Target: the TIR domain-containing protein from Chloroflexota, possibly one domain of it: MGKTELHDERNRPDAIVLEGESSGRSRPKLARDTVYINYAAADEESAQRIASDLEKSGLAVWLHDHDPEDVNWSSGVHPALKECSRMVFLLSGNGNGEDQVQAAWEFFKQARKPIVIAQLEAIDPPDPIRRSPRYDVSGDYKSAFRQMLGALSA

Starting minibinder: MITREEFRRAFRRFYRRNRRRLEELVREARRYDSRDDKYEALSYYLYDFKRGFWLVVKERYPNAFRNPEIREEKRELLRRLLRKLLRKLFR

Modelled complex:
Amino acid sequence: MGKTELHDERNRPDAIVLEGESSGRSRPKLARDTVYINYAAADEESAQRIASDLEKSGLAVWLHDHDPEDVNWSSGVHPALKECSRMVFLLSGNGNGEDQVQAAWEFFKQARKPIVIAQLEAIDPPDPIRRSPRYDVSGDYKSAFRQMLGALSA
Amino acid sequence: MITREEFRRAFRRFYRRNRRRLEELVREARRYDSRDDKYEALSYYLYDFKRGFWLVVKERYPNAFRNPEIREEKRELLRRLLRKLLRKLFR
């Protein structure tokens, strides 16, 4: 095994698992309850903090990829969007004009998968997800995070 | 505050440390039948690499990703890595 258990600093849940039931062929998939973390590129520090805290809480995460592969997926979207069950969307003014970030929450909305909003700034969410639960992580972070985690686990 | 050059060196060091594992993962992905399955496998394996690198950088330079120049350098380095791995995957 090439990875060292001595360097697993966070004891984080693996987002990627092998499901090996087909005839001699396993392929990687995301763990069933993996949380998709959707964020503007400028909010990467906040996204990584929230991702780390979700992982410490026992949830596998997939951070939105701002450098996606230039490939035509047969489903029309990156497979992580299909496989994640829940989304945390980081809301800030930095998200304006990021088409891939918008496409990600649009996919979740259309797939009727839950979206919770981690509010980084006091701005209105996009109209289509205005009713999603919001948690102000720019204020009392610990309290907001705990509430958001409860919503993700419901 | 990490510089672009220090960031590139950190990335290259992390890549060298993980090069054989990445090559093994590419060989595993070649065994899938369809182009989409190969891309999915590579994308998921590369995600693990990206997260490992983020943790190494964050631990030593907690504020690195507040710097747009570092974010752009990350994007450029990852794009070059992806192109290299795709060439190996389809050759």

All structures and outcomes here were computed, so they are in silico predictions of binding rather than measurements.

## Trial 1: E40D and Y47E

Together, E40D and Y47E were predicted to be strongly deleterious. Both lay in the binder's second helix. Asp40 kept Glu40's salt bridge to target Arg27 but lost its packing against Trp73. Binder Tyr47 had rested on target Ile16, Trp62 and Leu63 and hydrogen-bonded to the backbone of Val61 and Leu63. Glu47 retained only Trp62, bonding instead to His64 and the Asp65 backbone as the binder shifted. A carboxylate probably suited this largely nonpolar patch poorly, though neither substitution was tested alone.

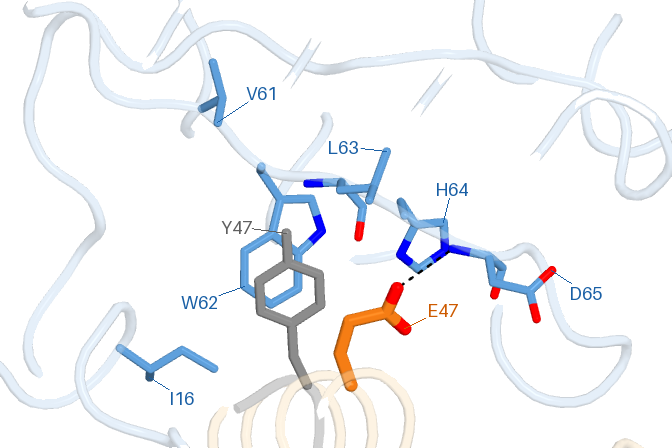
Y47E near target Ile16, Trp62 and Leu63, with the old side chain gray, the new one orange and target residues blue. In every panel, a dashed line is a polar contact in that particular model; the text goes by what most predictions agree on, which may be fewer bonds.

## Trial 2: R21F and Y44M

The pair R21F and Y44M was computed to be unfavorable. Binder position 21, in the first helix, had no lasting target contact with either side chain. Tyr44, in the second, had packed among target residues including Ile16, Pro28, Leu30, Trp62 and Pro79, hydrogen-bonding to Glu83 and the Ala80 backbone. Met44 kept part of that packing in a shifted pose but none of the hydrogen bonds, making it the likelier cause.

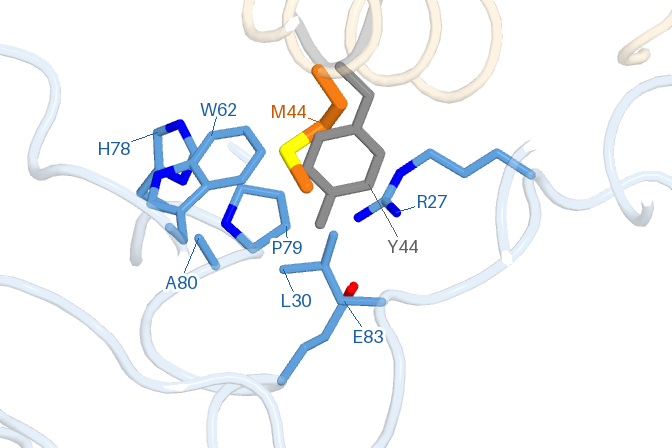
Y44M among target Leu30, Trp62, Pro79 and Glu83.

## Trial 3: Y44A

On its own, Y44A was predicted to be severely damaging. The binder could no longer be placed on the target with confidence. Alanine removed both the ring that filled the pocket and the hydroxyl available to target Glu83, suggesting that binder Tyr44 anchored the complex.

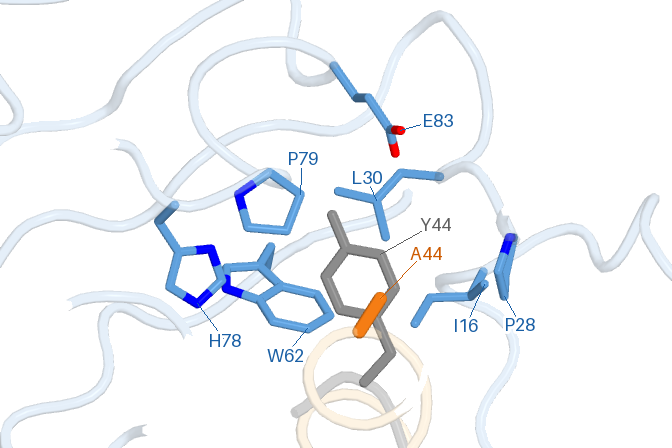
Y44A with target Ile16, Pro28, Leu30, Trp62 and Glu83.

## Trial 4: E40Q and L55R

Combining E40Q with L55R was predicted to be beneficial. In the second helix, Gln40 gave up the salt bridge to target Arg27 and the packing on Trp73, stayed against Pro79 and hydrogen-bonded to Glu83, which an amide can do without charge repulsion. Binder Leu55 had simply packed against target Arg12. Arg55 kept that contact despite the like charge and added a salt bridge to target Glu55. Either change could have supplied the gain, and both entered the working design.

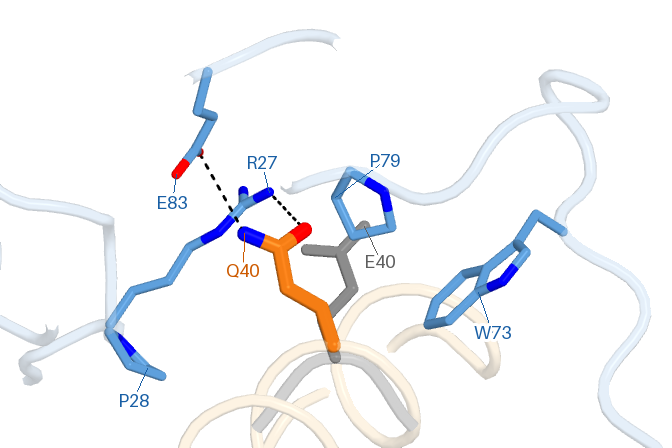
E40Q beside target Arg27, Trp73, Pro79 and Glu83.

## Trial 5: Q40N and R55K

Q40N with R55K was computed to be unfavorable. Binder Asn40 still touched target Pro79 but lost the hydrogen bond to Glu83. Lys55 lost the packing on target Arg12 and the salt bridge to target Glu55, while remaining near Arg12's positive charge, and the binder shifted. Both replacements were shorter, so reach may have mattered as much as chemical class.

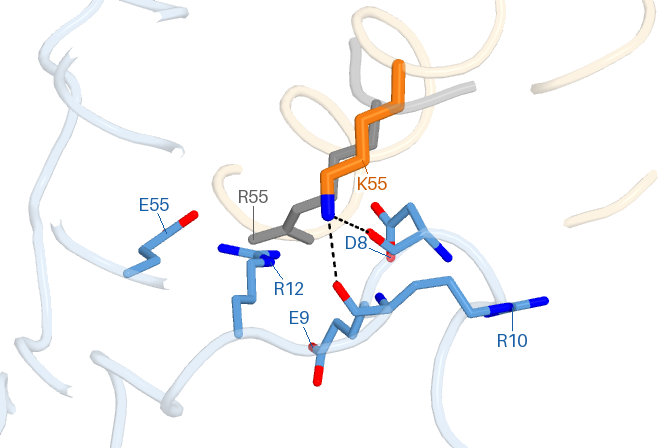
R55K near target Glu9, Arg12 and Glu55.

## Trial 6: R31P and R51Q

A strongly deleterious effect was predicted for R31P with R51Q. Pro31, at the end of the binder's first helix, lost a backbone hydrogen bond to target Arg25. In the second helix, Arg51 had formed a salt bridge with target Glu55 and packed against Leu63, whereas Gln51 only grazed Leu63 and Asp65. The binder moved, and its Arg55 also lost its salt bridge. Proline's backbone constraints, the missing charge or both could have been responsible.

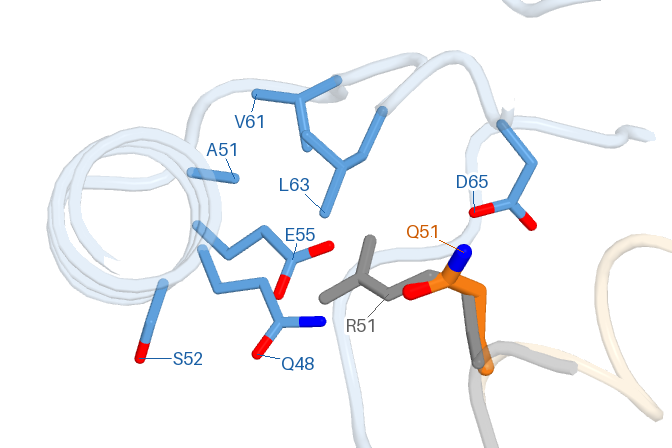
R51Q near target Glu55, Leu63 and Asp65.

## Trial 7: D36E and Y39R

D36E and Y39R, early in the second helix, were jointly predicted to be advantageous. Binder Glu36 preserved Asp36's hydrogen bonding to target Ser74, and its extra methylene came with new packing against Trp73 and Ser74. Arg39 lay against target Val71 and Trp73 as Tyr39 had, a role its long chain and flat guanidinium could fill. Fuller coverage of this loop may have outweighed hydrogen bonds lost elsewhere, including binder Gln40's to target Glu83. Both substitutions were carried forward.

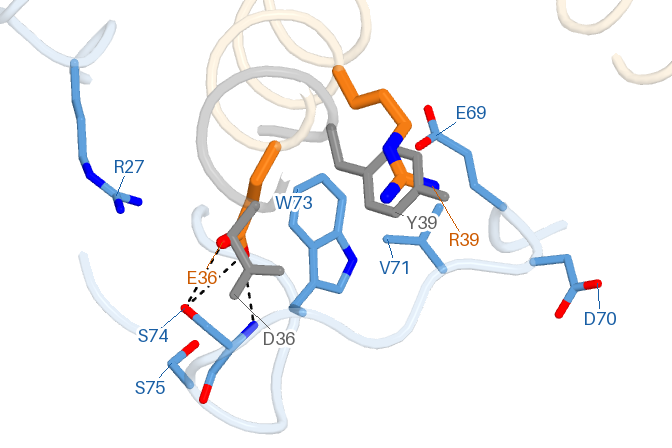
D36E and Y39R beside target Val71, Trp73 and Ser74.

## Trial 8: D33E and Y44I

D33E plus Y44I was computed to be highly unfavorable. In the loop before the binder's second helix, Glu33 lost Asp33's backbone hydrogen bond to target Gly24. Ile44 reached only target Pro28, Lys29 and Leu30, leaving tyrosine's other partners, including Trp62, Ala80 and Glu83. The loop change may have contributed, but the result agreed with the methionine and alanine variants: nonpolar character alone seemed insufficient at position 44.

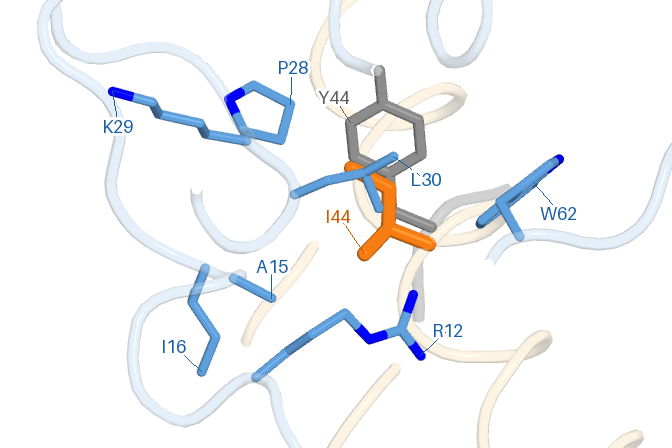
Y44I with target Pro28, Lys29, Leu30 and Trp62.

## Trial 9: E36D and V56A

Making E36D and V56A together was predicted to be deleterious. Binder position 56, in the second helix, made no persistent target contact before or after. Asp36 kept a hydrogen bond to target Ser74 but lost the bond to its backbone and the packing on Trp73 and Ser74. This supported the longer acid at position 36, although an effect of Ala56 on the binder's own packing could not be excluded.

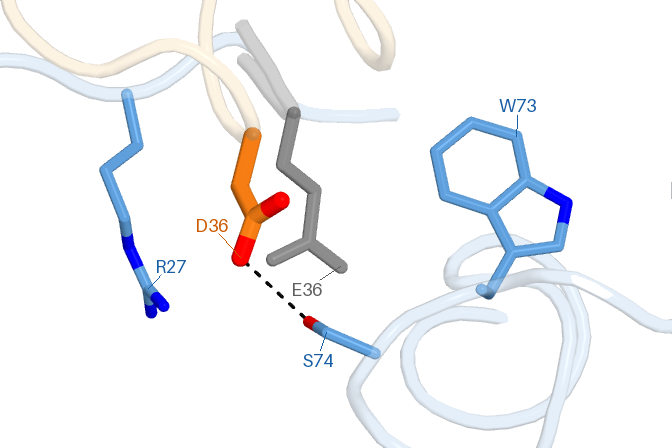
E36D near target Trp73 and Ser74.

## Trial 10: S43H

S43H was predicted to be neutral. Binder Ser43, in the second helix, had hydrogen-bonded to target His78. The larger His43 bonded to Glu69 instead and packed against Glu69 and Trp73, while binder Tyr44 lost contact with target His78. Gains and losses apparently balanced, and the working design kept serine.

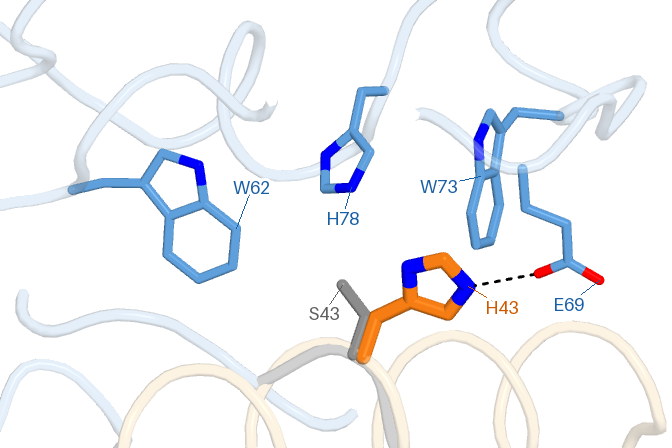
S43H among target Glu69, Trp73 and His78.

## Trial 11: Y47S

The single substitution Y47S was computed to be very unfavorable. Binder Ser47 still touched target Trp62 but lost the packing on Leu63 and the hydrogen bonds to the backbone of Val61 and Leu63. A hydroxyl on so short a side chain presumably could not reach that strand.

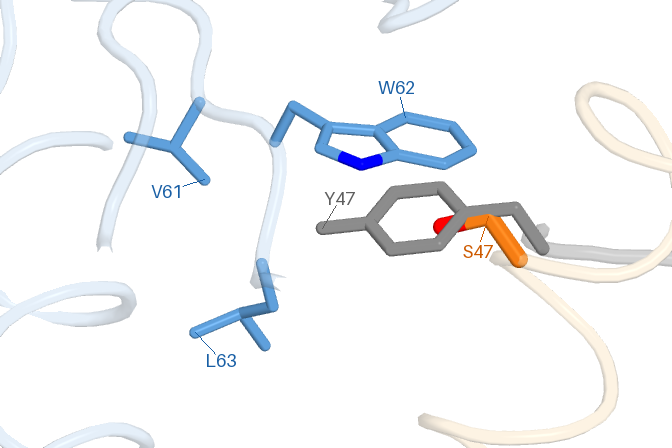
Y47S beside target Val61, Trp62 and Leu63.

## Trial 12: Y47L

Y47L was predicted to be strongly damaging. Binder Leu47 retained only the contact with target Trp62, and nearby Tyr44 lost its packing on target His78, Pro79 and Ala80. Taken with the glutamate and serine variants, this suggested that position 47 needed both a ring to cover the strand and a distant hydroxyl to bond with its backbone.

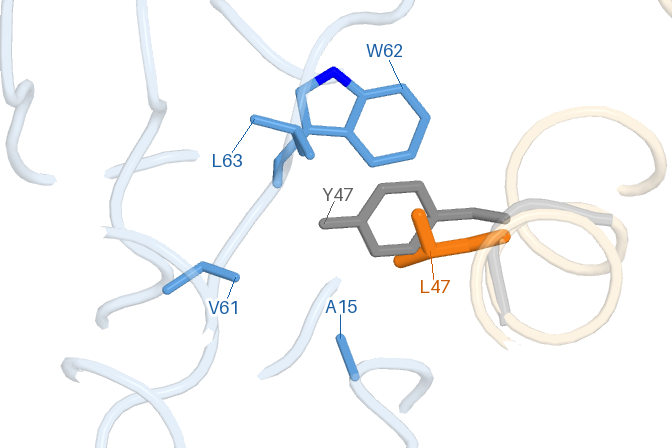
Y47L with target Val61, Trp62 and Leu63.

## Trial 13: F65I

F65I, in the loop after the binder's second helix, was predicted to be tolerated, with no clear gain. Ile65 packed against target Glu44, Glu45 and Gln48 as Phe65 had. The backbone hydrogen bond to Glu45 disappeared, while binder Arg66 gained a salt bridge to that residue. An aromatic ring seemed dispensable here, but the working design retained Phe65.

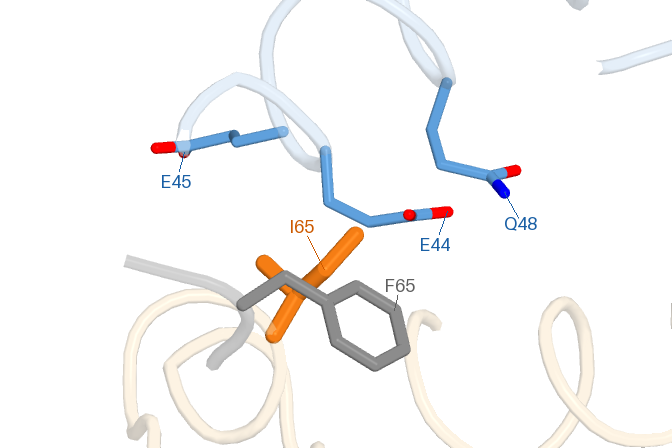
F65I against target Glu44, Glu45 and Gln48.

## Trial 14: W54F

W54F was computed to be favorable. Binder Phe54, in the second helix, packed against target Gln48 just as tryptophan had, so its own contacts did not explain the gain. Elsewhere, binder Asn18 reached target Leu6 and binder Arg55 hydrogen-bonded to target His7, although binder Lys58 approached the like charge of target Lys56. The smaller ring may have let the helix settle more closely. Phe54 joined the working design.

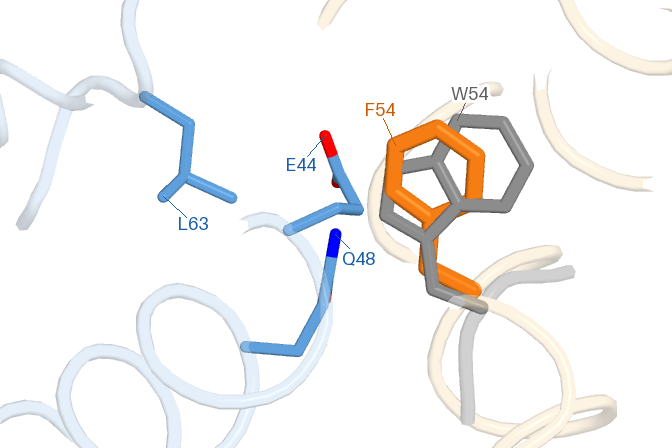
W54F near target Glu44, Gln48 and Leu63.

## Trial 15: S43H and K58V

The combination of S43H and K58V was predicted to be neutral. Binder His43 traded serine's hydrogen bond to target His78 for packing on Trp73. Late in the second helix, Lys58 had touched target Ser52 near Lys56, whereas Val58 met Glu44, Glu45 and Gln48 in a shifted pose. Relief of charge repulsion may have been offset by other changes, such as binder Phe54 leaving target Gln48. Neither substitution was kept.

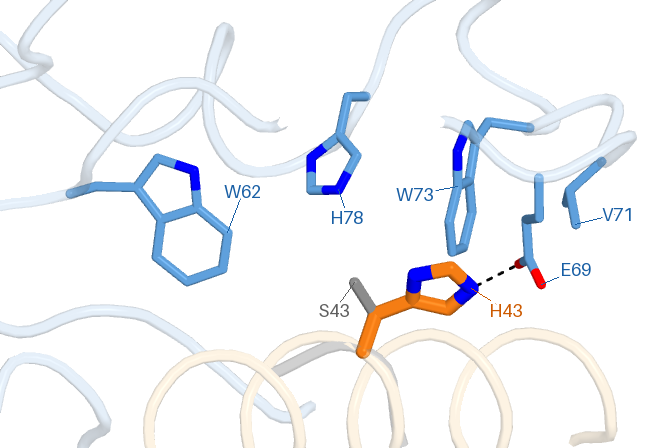
S43H with target Trp73 and His78.

## Trial 16: R75Q

A neutral effect was predicted for R75Q, in the binder's third helix. Arg75 had packed against target Asp67, while Gln75 only brushed Asp65, His66 and Asp67. The binder's Asn18 and Arg55 also lost their contacts with target Leu6 and His7 at no evident cost, suggesting that all these contacts were secondary. Arg75 stayed.

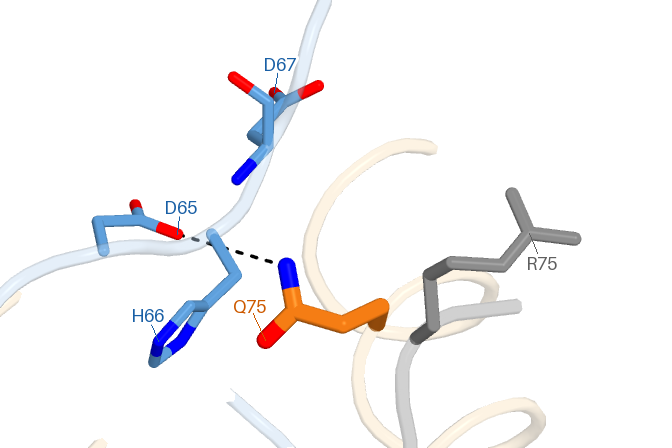
R75Q near target Asp65, His66 and Asp67.

## Trial 17: D37W and R79Y

D37W with R79Y was predicted to be severely deleterious. The variant had no reliable modelled position on the target. Binder Asp37, in the second helix, had formed a salt bridge with target Arg27, and Arg79, in the third, with target Asp67. Uncharged aromatics could replace neither pairing, and their bulk may have interfered too. The share of each was unresolved.

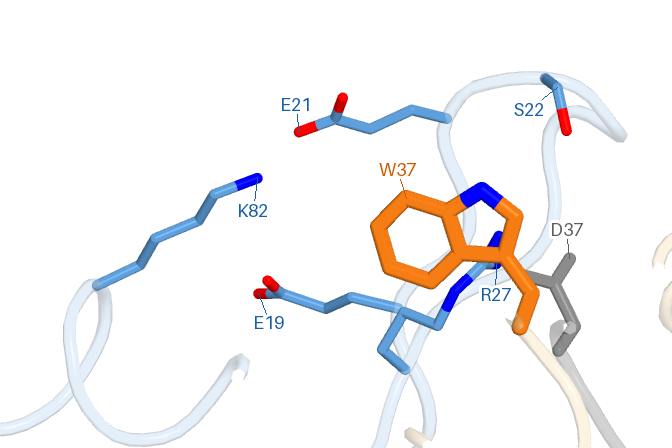
D37W near target Glu19, Glu21 and Arg27.

## Trial 18: F49D

F49D was computed to be highly unfavorable. Binder Phe49, in the second helix, had packed against target Leu6, and with aspartate no trustworthy complex was obtained. That lone contact hardly explained so large an effect, so the new charge may also have disturbed the binder's own hydrophobic core.

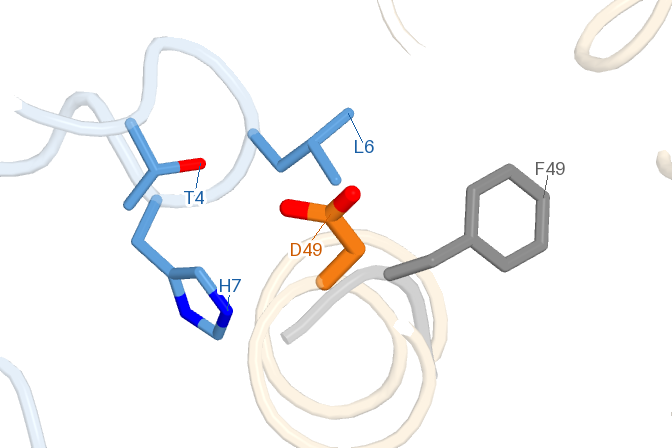
F49D laid onto the earlier design's pose, near target Thr4, Leu6 and His7.

## Final design

The best design overall came from trial 14 and carried D36E, Y39R, E40Q, W54F and L55R. Its interface was modelled with confidence, and it was predicted to bind far better than the starting minibinder.

Final sequence: MITREEFRRAFRRFYRRNRRRLEELVREARRYDSREDKRQALSYYLYDFKRGFFRVVKERYPNAFRNPEIREEKRELLRRLLRKLLRKLFR

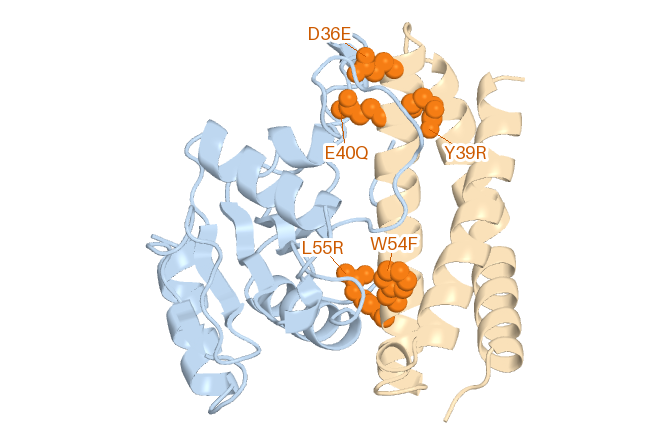
The final complex, with the target pale blue, the binder pale orange and side chains that differ from the start as orange spheres.

## What the target wants from a binder

The predictions favored an interface carried by the binder's second helix, above all Tyr44 and Tyr47. Tyr44 filled the pocket around target Leu30, Trp62 and Pro79 and bonded to Ala80 and Glu83, while Tyr47 covered the strand from Val61 to Leu63 and bonded to its backbone. Every variant replacing either tyrosine was computed to be unfavorable.

Around these anchors, the predictions favored long polar side chains, although the evidence came from paired substitutions. These were binder Glu36, Arg39 and Gln40 around target Trp73, and binder Arg51 and Arg55 facing target Glu55. Phenylalanine was preferred to tryptophan at binder position 54, while positions 43, 58, 65 and 75 tolerated the changes tried.

The changes to avoid, by these predictions, were smaller or nonaromatic residues at binder positions 44 and 47, an acid in place of Phe49, and shorter side chains at 36, 40, 51 and 55. Proline at 31 and aromatics in place of the salt-bridging Asp37 and Arg79 were also suspect, though none was tested alone.